Mutating a minibinder against a sigma-70 family sigma factor

The target is a sigma-70 family RNA polymerase sigma factor from Bacteroidota.

Target sequence: MSSHLSENEVIAGIKRHDVRILESIYRKHYPIIEAFVLHNNGSREEARDVFQEAMIIIYNKSRAGALELRCRFGTYLYAVCKKIWMQERRKYSLHLDLLKKKPLVVHDSGPEQDLLLQKYARKLFDKHFAALSPDCQQILQMYFNELSVEQIRAAMNYKNQHHAADRKYRCKKSLIKRIMNDPLFERIQNEQR

Starting binder sequence: MSSDSDSSRHLMMIDVVYEMVEEVEEKISSSSDDDDDDVDELESMLSLALRILFALLSSYISQ

This is the structural model for those sequences.
Amino acid sequence: MSSHLSENEVIAGIKRHDVRILESIYRKHYPIIEAFVLHNNGSREEARDVFQEAMIIIYNKSRAGALELRCRFGTYLYAVCKKIWMQERRKYSLHLDLLKKKPLVVHDSGPEQDLLLQKYARKLFDKHFAALSPDCQQILQMYFNELSVEQIRAAMNYKNQHHAADRKYRCKKSLIKRIMNDPLFERIQNEQR
Amino acid sequence: MSSDSDSSRHLMMIDVVYEMVEEVEEKISSSSDDDDDDVDELESMLSLALRILFALLSSYISQ
């Protein structure tokens, strides 16, 4: 049963070059990095390079004792990967400007566009979270505060963990479905152009 | 006015969008020889979800 390693266990495994933990990190997280890179006009080779560079940076921080996560490891890893990718794309875009008339459009919108996307995401989340049933709001709040399924079961006074896990899954799916079907979400897609 | 509450909500949003990306990725991977319009819609959803996810992650790095 290795479905959930603590963030400290992950960091310790990175520091030790624990092959099992490194493989678990790659298997779980690399597909998202690859999807991001491919959707931003990158190659699979570039995705592998970005992921590997990110892991090296994280390893060096963990060895130096400078790594203390205030979020999930995957969240941190993706943030590091994005930074590496955008930095490499700035170099590539500048090079293309020197050789061509048309710069390659990079989907790094800069700080102002990131803040706008964050504002829209917050608006969608707040709207649809508030529209959930009261028990779904309670369950998801506990889940987001990283309470275990057993802690959710106990707090909601459910009869068993399977019921609590099923309710959590359905509540999260309901929220996702509401957000994805919102007209504002479709509008953001259209403003992509 | 609490910065911890805002940070907790920000991380909740990241987790939700991350799940959206995983779900869309799975649907695209299991969608072979199906309707091309369905795949195009899924790819558009994936692109937007990825943009939102990485926009939300930007503020974490700047800390």
């Amino acid at each position: 049963m290795s479905s959930h390693l603590s963030e400290n266990e992950v960091i310790a495994g990175i520091k030790r070059h624990d092959v099992r933990i490194l493989e678990s990190i790659y298997r779980k997280h690399y597909p998202i990095i690859e999807a991001f890179v491919l959707h931003n006009n990158g190659s699979r080779e570039e995705a592998r390079d970005v992921f590997q560079e990110a892991m090296i940076i994280i390893y060096n921080k963990s060895r130096a004792g400078a790594l203390e996560l205030r979020c999930r490891f995957g969240t941190y890893l993706y943030a590091v990967c994005k930074k590496i990718w955008m930095q490499e794309r700035r170099k590539y875009s500048l090079h293309l400007d020197l050789l061509k008339k048309k710069p390659l459009v990079v989907h790094d919108s800069g700080p102002e566009q990131d803040l706008l996307l964050q504002k829209y995401a917050r608006k969608l989340f707040d709207k649809h979270f508030a529209a959930l049933s009261p028990d779904c709001q309670q369950i998801l709040q506990m889940y987001f505060n990283e309470l275990s399924v057993e802690q959710i079961r106990a707090a909601m006074n459910y009869k068993n963990q399977h019921h609590a896990a099923d309710r959590k899954y359905r509540c999260k799916k309901s929220l996702i479905k509401r957000i994805m079907n919102d007209p504002l979400f479709e509008r953001i897609q259209n403003e992509q152009r | 006015m609490s910065s911890d509450s805002d940070s907790s909500r920000h991380l909740m949003m990241i987790d939700v969008v991350y799940e959206m990306v995983e779900e869309v990725e799975e649907k695209i991977s299991s969608s072979s020889d199906d309707d091309d319009d369905d795949v195009d819609e899924l790819e558009s959803m994936l692109s937007l979800a990825l943009r939102i996810l990485f926009a939300l992650l930007s503020s974490y790095i700047s800390q």

All structures and outcomes here are computed predictions, and none has been checked by experiment.

1. Q: Arg51, in the binder's second helix, grazes target His107, Leu117 and Gln192. What is the net effect of Arg51Lys on binding?

A: No net effect is predicted, so the starting design remains the running best. Lysine still brushes target Leu117 and Gln192, suggesting that either long, positive side chain can serve here.

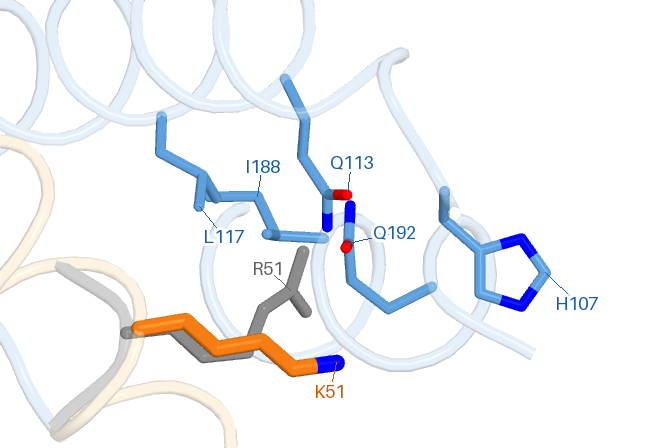
Arg51Lys, with the old side chain gray, the new one orange, and target residues including His107, Leu117 and Gln192 blue. Each close-up shows one of several predicted models, with close polar atoms joined by dashes; the text counts only contacts that most of the models share.

2. Q: Val21, in the binder's first helix, rests against target Ile32. Is Val21Met tolerated without loss of affinity?

A: No, predicted affinity falls, and valine stays. The variant cannot be placed reliably on the target, so no contacts explain the loss.

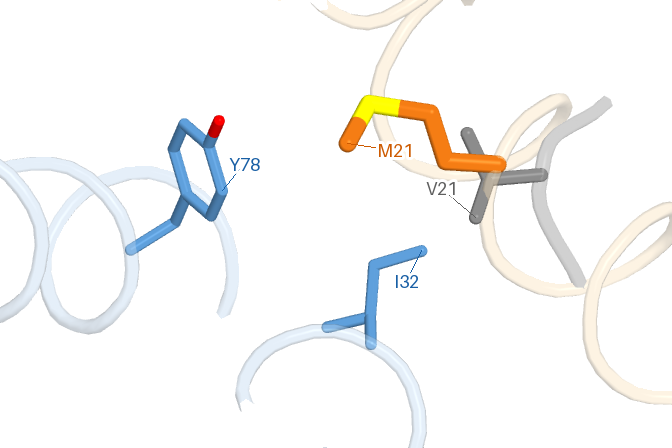
Val21Met with target Ile32 and Tyr78.

3. Q: Leu48, in the binder's second helix, nestles against target Phe185, Ile188 and Gln189. Is Leu48Ile a good or bad idea for binding?

A: Neither, really. Predicted binding holds steady, and leucine stays. Isoleucine meets the same residues, so this largely hydrophobic patch seems to accept either shape.

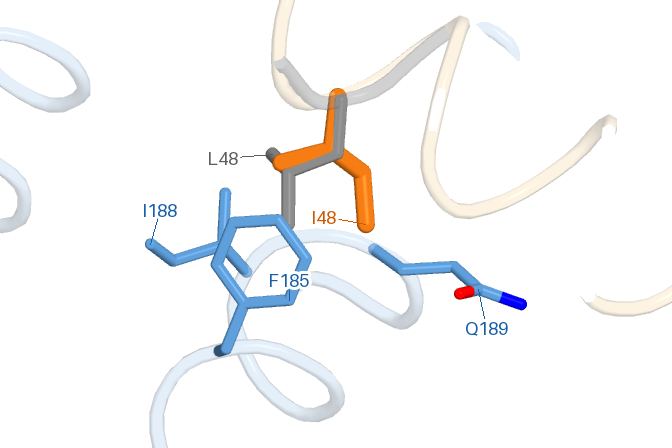
Leu48Ile with target Phe185, Ile188 and Gln189.

4. Q: Further along that helix, binder Leu56 lies against target Gln118. Does Leu56His bind less or more avidly than the running best?

A: Less avidly, by prediction, so it is dropped. No dependable bound arrangement emerges; a polar ring may be a poor substitute for leucine's aliphatic side chain.

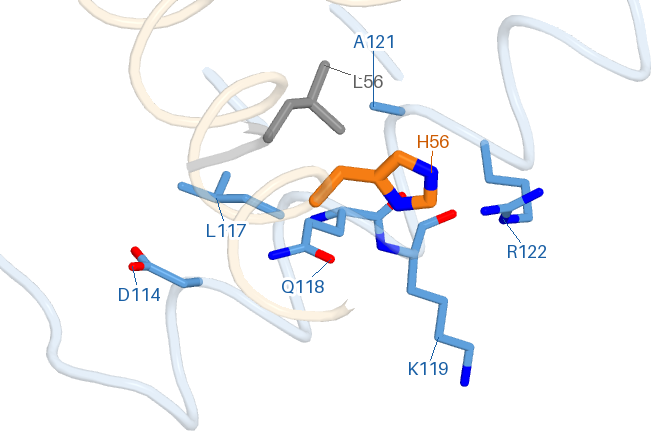
Leu56His laid onto the earlier pose, near target Leu117, Gln118 and Ala121.

5. Q: Arg9, in the binder's first helix, touches target Phe125 and forms a salt bridge with Asp126, but sits near the target's like-charged Arg122. Is Arg9Tyr an upgrade or a downgrade?

A: A predicted upgrade, and the new running best. Tyrosine packs against target Arg122 and hydrogen-bonds to Asp126, probably relieving charge repulsion while keeping a polar link.

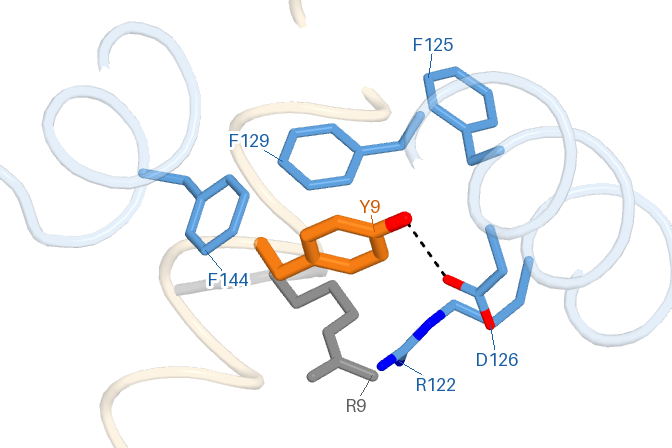
Arg9Tyr with target Arg122, Phe125 and Asp126.

6. Q: Ala55, in the binder's second helix, sits against target Asp114 and Leu117, and its backbone hydrogen-bonds to Gln118. What is the net effect of Ala55Asn?

A: A large net loss in predicted binding, so alanine stays. The variant has no trustworthy placement; perhaps asparagine is too large for so close an approach.

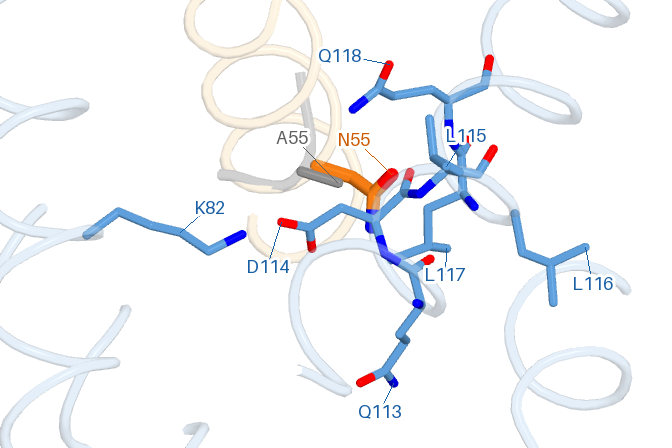
Ala55Asn laid onto the earlier pose, near target Asp114, Leu117 and Gln118.

7. Q: Met12, in the binder's first helix, leans on target Phe144. Is Met12Ala tolerated without loss of affinity?

A: Yes, predicted affinity is about unchanged, though the mutation is not kept. Alanine still reaches target Phe144, so methionine's length appears dispensable at this stage.

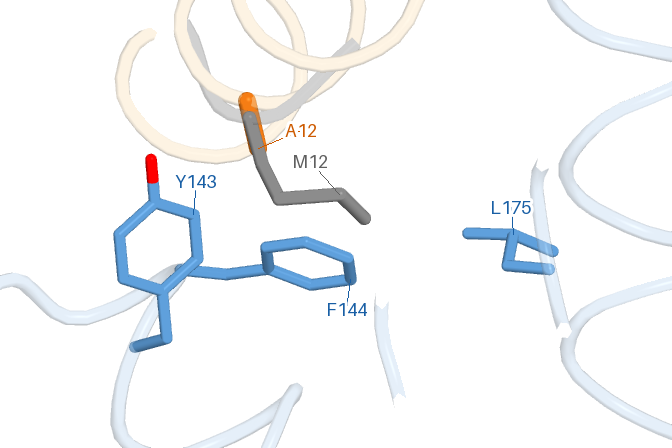
Met12Ala with target Tyr143, Phe144 and Leu175.

8. Q: Glu19, in the binder's first helix, lies against target Lys172 and Ile176, forming a salt bridge with the lysine. Is Glu19Lys a good or bad idea?

A: A bad idea; predicted binding drops sharply, and glutamate stays. No reliable complex is modelled, but reversing the charge would likely turn attraction to target Lys172 into repulsion.

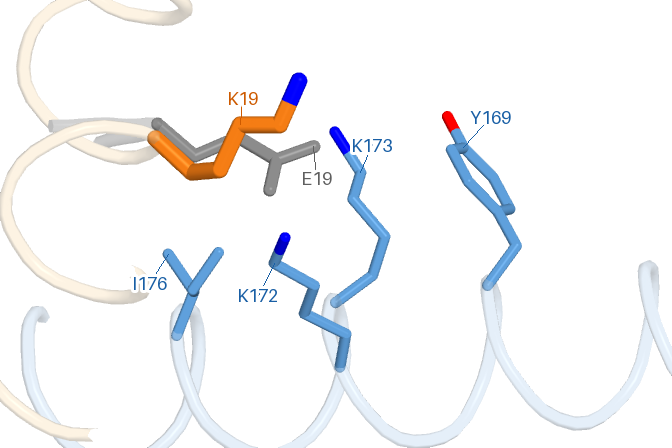
Glu19Lys with target Lys172, Lys173 and Ile176.

9. Q: Val17, in the binder's first helix, touches target Phe125. Does Val17Tyr bind less or more avidly than the running best?

A: Far more avidly, by prediction, and it becomes the running best. Tyrosine packs against target Ala121 and Ile179 and hydrogen-bonds to the Ala121 backbone. The binder repositions, bringing its Tyr9 and Met12 against target Phe125, and Met12 against target Gln141 too. The larger ring plausibly fills space valine cannot, with its hydroxyl as an anchor.

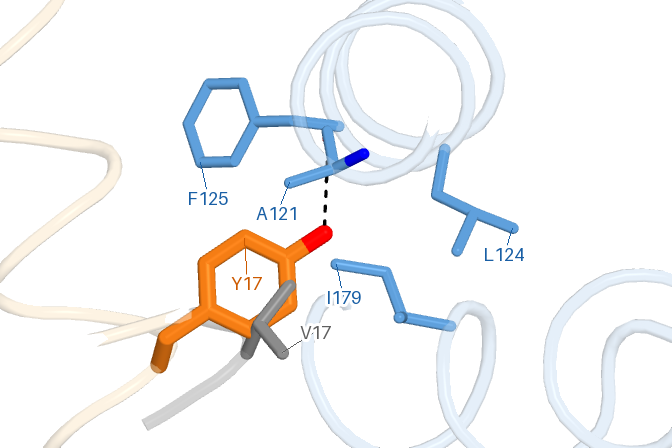
Val17Tyr with target Ala121, Phe125 and Ile179.

10. Q: Phe54, in the binder's second helix, now has no consistent partner on the target. Is Phe54Lys an upgrade or a downgrade?

A: Neither; a predicted sideways move, not carried forward. The binder shifts, and lysine only skims target Phe36, Asn40 and Tyr78. Neither side chain seems to contribute much.

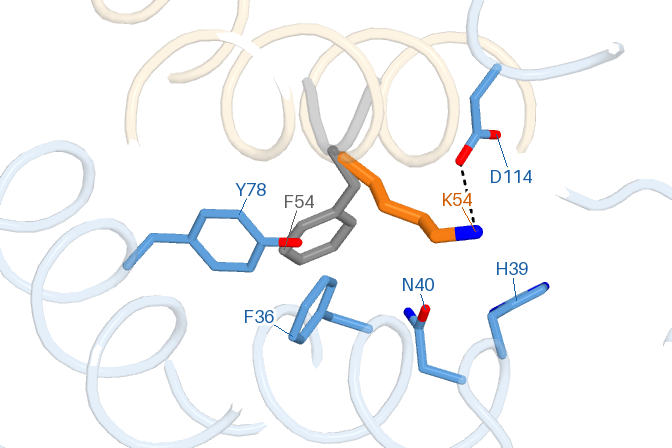
Phe54Lys with target Phe36, Asn40 and Tyr78.

11. Q: Binder Leu56 now contacts both Gln118 and Ala121 of the target. What is the net effect of Leu56Phe?

A: A net loss in predicted binding, so leucine stays. Phenylalanine keeps the same partners, but the binder moves and its Asp6 loses a salt bridge to target Arg122. Since histidine also fares worse, rigid rings may fit poorly here whatever their polarity.

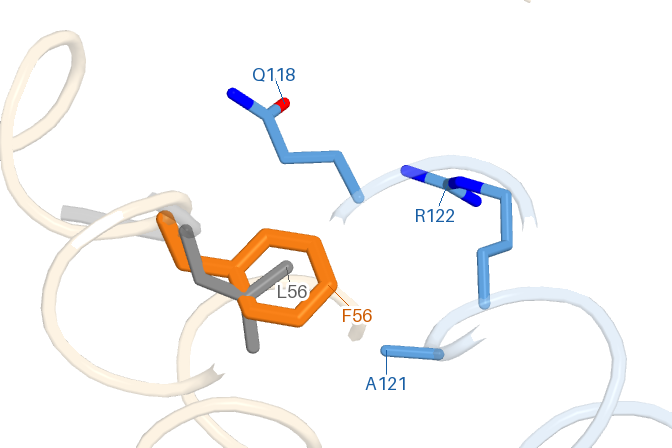
Leu56Phe with target Gln118, Ala121 and Arg122.

12. Q: Binder Ala55 now only brushes target Asp114, Leu117 and Gln118. Is Ala55Pro tolerated without loss of affinity?

A: No, predicted affinity falls steeply, and alanine stays. Proline presses against target Asp114 and Gln118, and the binder shifts. Lacking a backbone amide hydrogen, proline may distort the helix; like asparagine, it may also crowd the site.

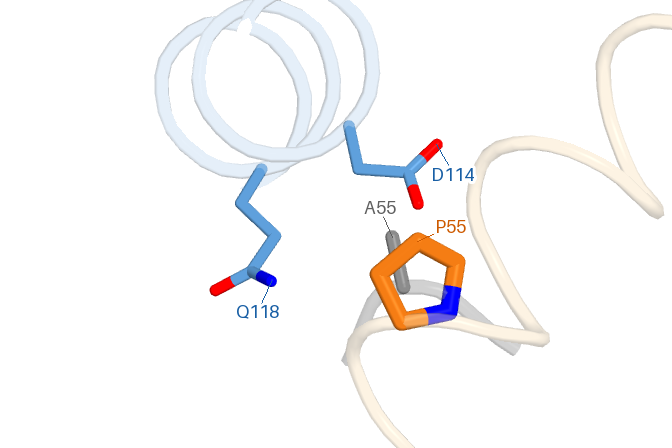
Ala55Pro with target Asp114 and Gln118.

13. Q: Asp6, early in the binder's first helix, forms a salt bridge with target Arg122. Is Asp6Glu a good or bad idea?

A: Neither. Predicted binding holds steady, and aspartate stays. Glutamate keeps the bridge as the binder moves, suggesting that either length of acid will do.

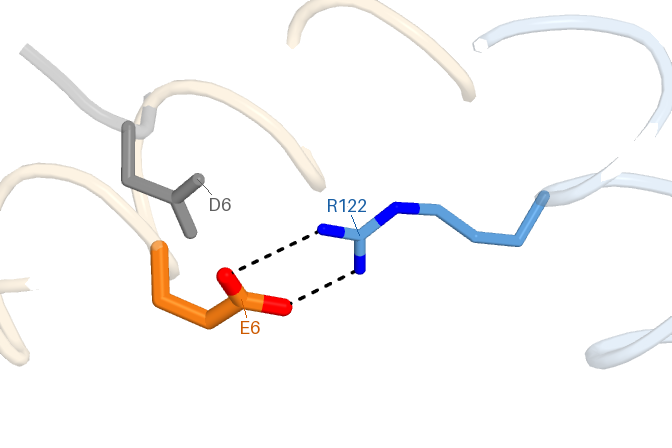
Asp6Glu with target Arg122.

14. Q: Leu57, in the binder's second helix, currently makes no lasting target contact. Does Leu57Gln bind less or more avidly than the running best?

A: More avidly, by prediction, and it becomes the running best. Glutamine hydrogen-bonds to the backbone of target Leu98, which leucine's side chain cannot do. The binder also resettles, its Arg51 packing against target Leu117 and hydrogen-bonding to Gln192, so part of the gain may be indirect.

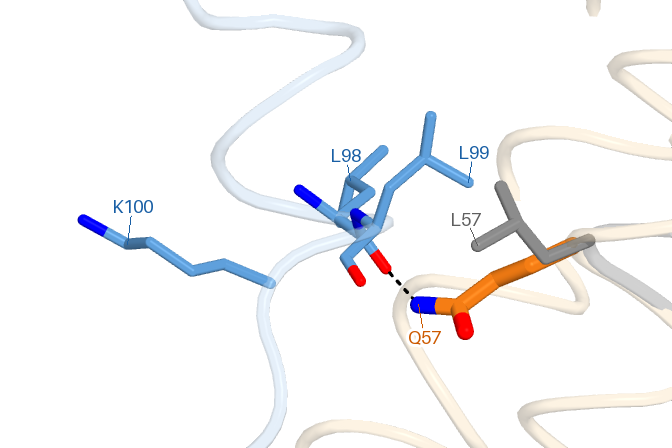
Leu57Gln with target Leu98, Leu99 and Lys100.

15. Q: Ile61, near the binder's C-terminus, grazes target Leu99. Is Ile61Val an upgrade or a downgrade?

A: Neither; predicted binding is similar, and isoleucine stays. The binder shifts and valine finds no regular partner, but there is probably little to lose at this position.

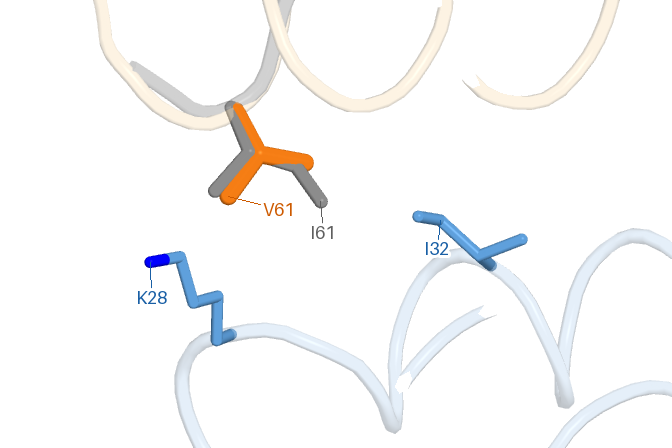
Ile61Val with target Lys28 and Ile32.

16. Q: Ser8, in the binder's first helix, touches target Phe144 and hydrogen-bonds to its backbone and to Asn145. What is the net effect of Ser8Arg?

A: No net effect is predicted, so serine stays. Arginine trades those contacts for a salt bridge with target Glu146, apparently an even exchange.

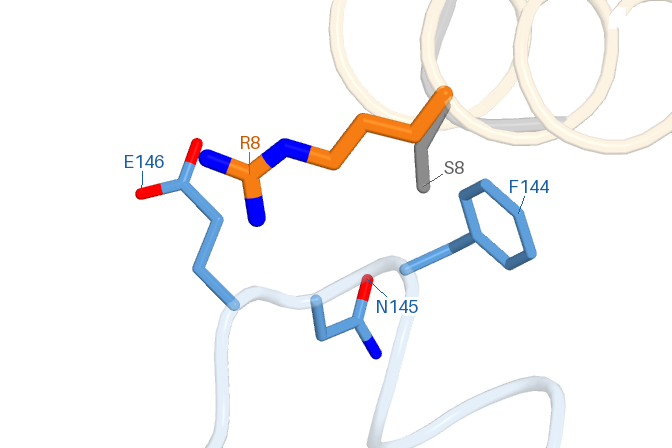
Ser8Arg with target Phe144, Asn145 and Glu146.

17. Q: Glu41, in the binder's second helix, hydrogen-bonds to target Gln189 and forms a salt bridge with Arg193. Is Glu41Ile tolerated without loss of affinity?

A: No, predicted affinity is lost, and glutamate stays. Isoleucine merely skims target Gln189, and as the binder shifts, its Arg51 stops packing against target His107 and Leu117. Losing glutamate's polar links is the likely cause.

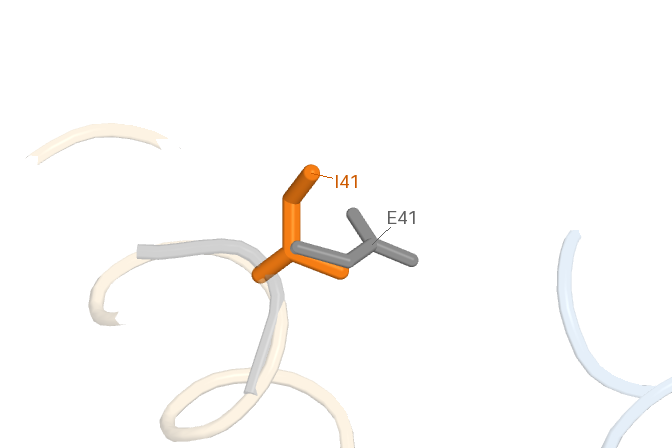
Glu41Ile, with no target residue close enough to be drawn.

18. Q: Ser58, in the binder's second helix, now has no stable target contact. Is Ser58Asp a good or bad idea?

A: Neither, really. Predicted binding holds steady, and serine stays. In a shifted arrangement, aspartate forms a salt bridge with target Lys82 but approaches target Asp114, so attraction and repulsion may cancel.

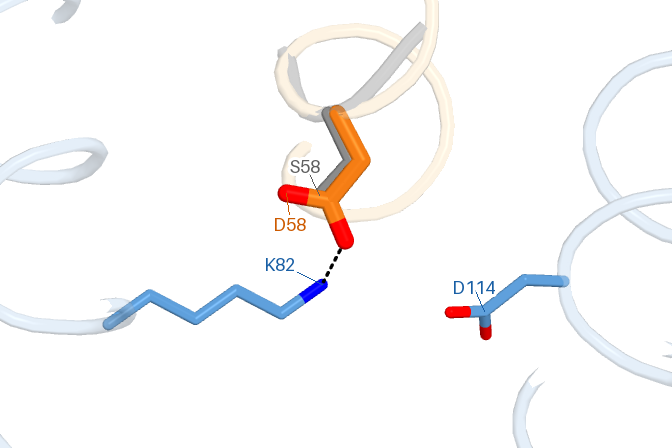
Ser58Asp with target Lys82 and Asp114.

The overall best design is Arg9Tyr/Val17Tyr/Leu57Gln. It is predicted to bind far better than the start, with a confidently modelled interface.

Final binder sequence: MSSDSDSSYHLMMIDVYYEMVEEVEEKISSSSDDDDDDVDELESMLSLALRILFALQSSYISQ

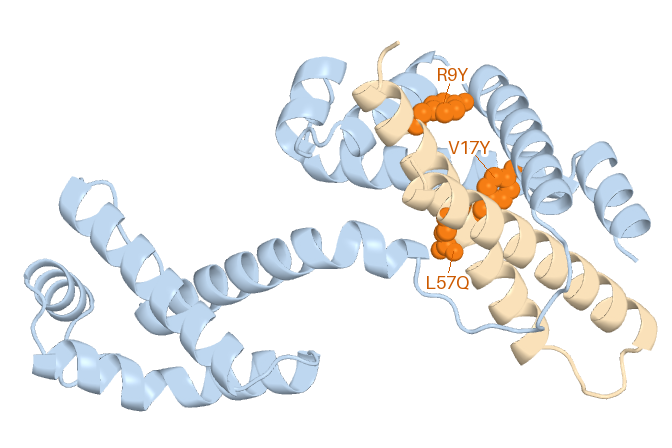
The whole final complex, with the target pale blue, the binder pale orange and the side chains of Arg9Tyr/Val17Tyr/Leu57Gln as orange spheres.

What does this target want from a binder? The predictions favor a hydrophobic core secured by hydrogen bonds. On the binder's first helix, tyrosine at 17 spans target Ala121 and Ile179, and tyrosine at 9 suits the mixed charges of target Arg122 and Asp126. Binder Met12, Met13 and Val16 gather around target Phe125, while binder Met20, Met45 and Leu48 cover the patch around target Met180 and Phe185. On the second helix, the predictions favor a small alanine at 55, an aliphatic leucine at 56 and a hydrogen-bonding glutamine at 57.

Around that core, they favor acids facing the target's positive charges: binder Glu19 at target Lys172, and binder Glu41 at target Arg193. Binder positions 6, 8, 12, 48, 51, 54, 58 and 61 each tolerate the mutation tried, with no clear predicted gain. The changes to avoid, by these predictions, are a positive charge at 19, methionine at 21, a hydrophobic replacement for the acid at 41, asparagine or proline at 55, and rings at 56.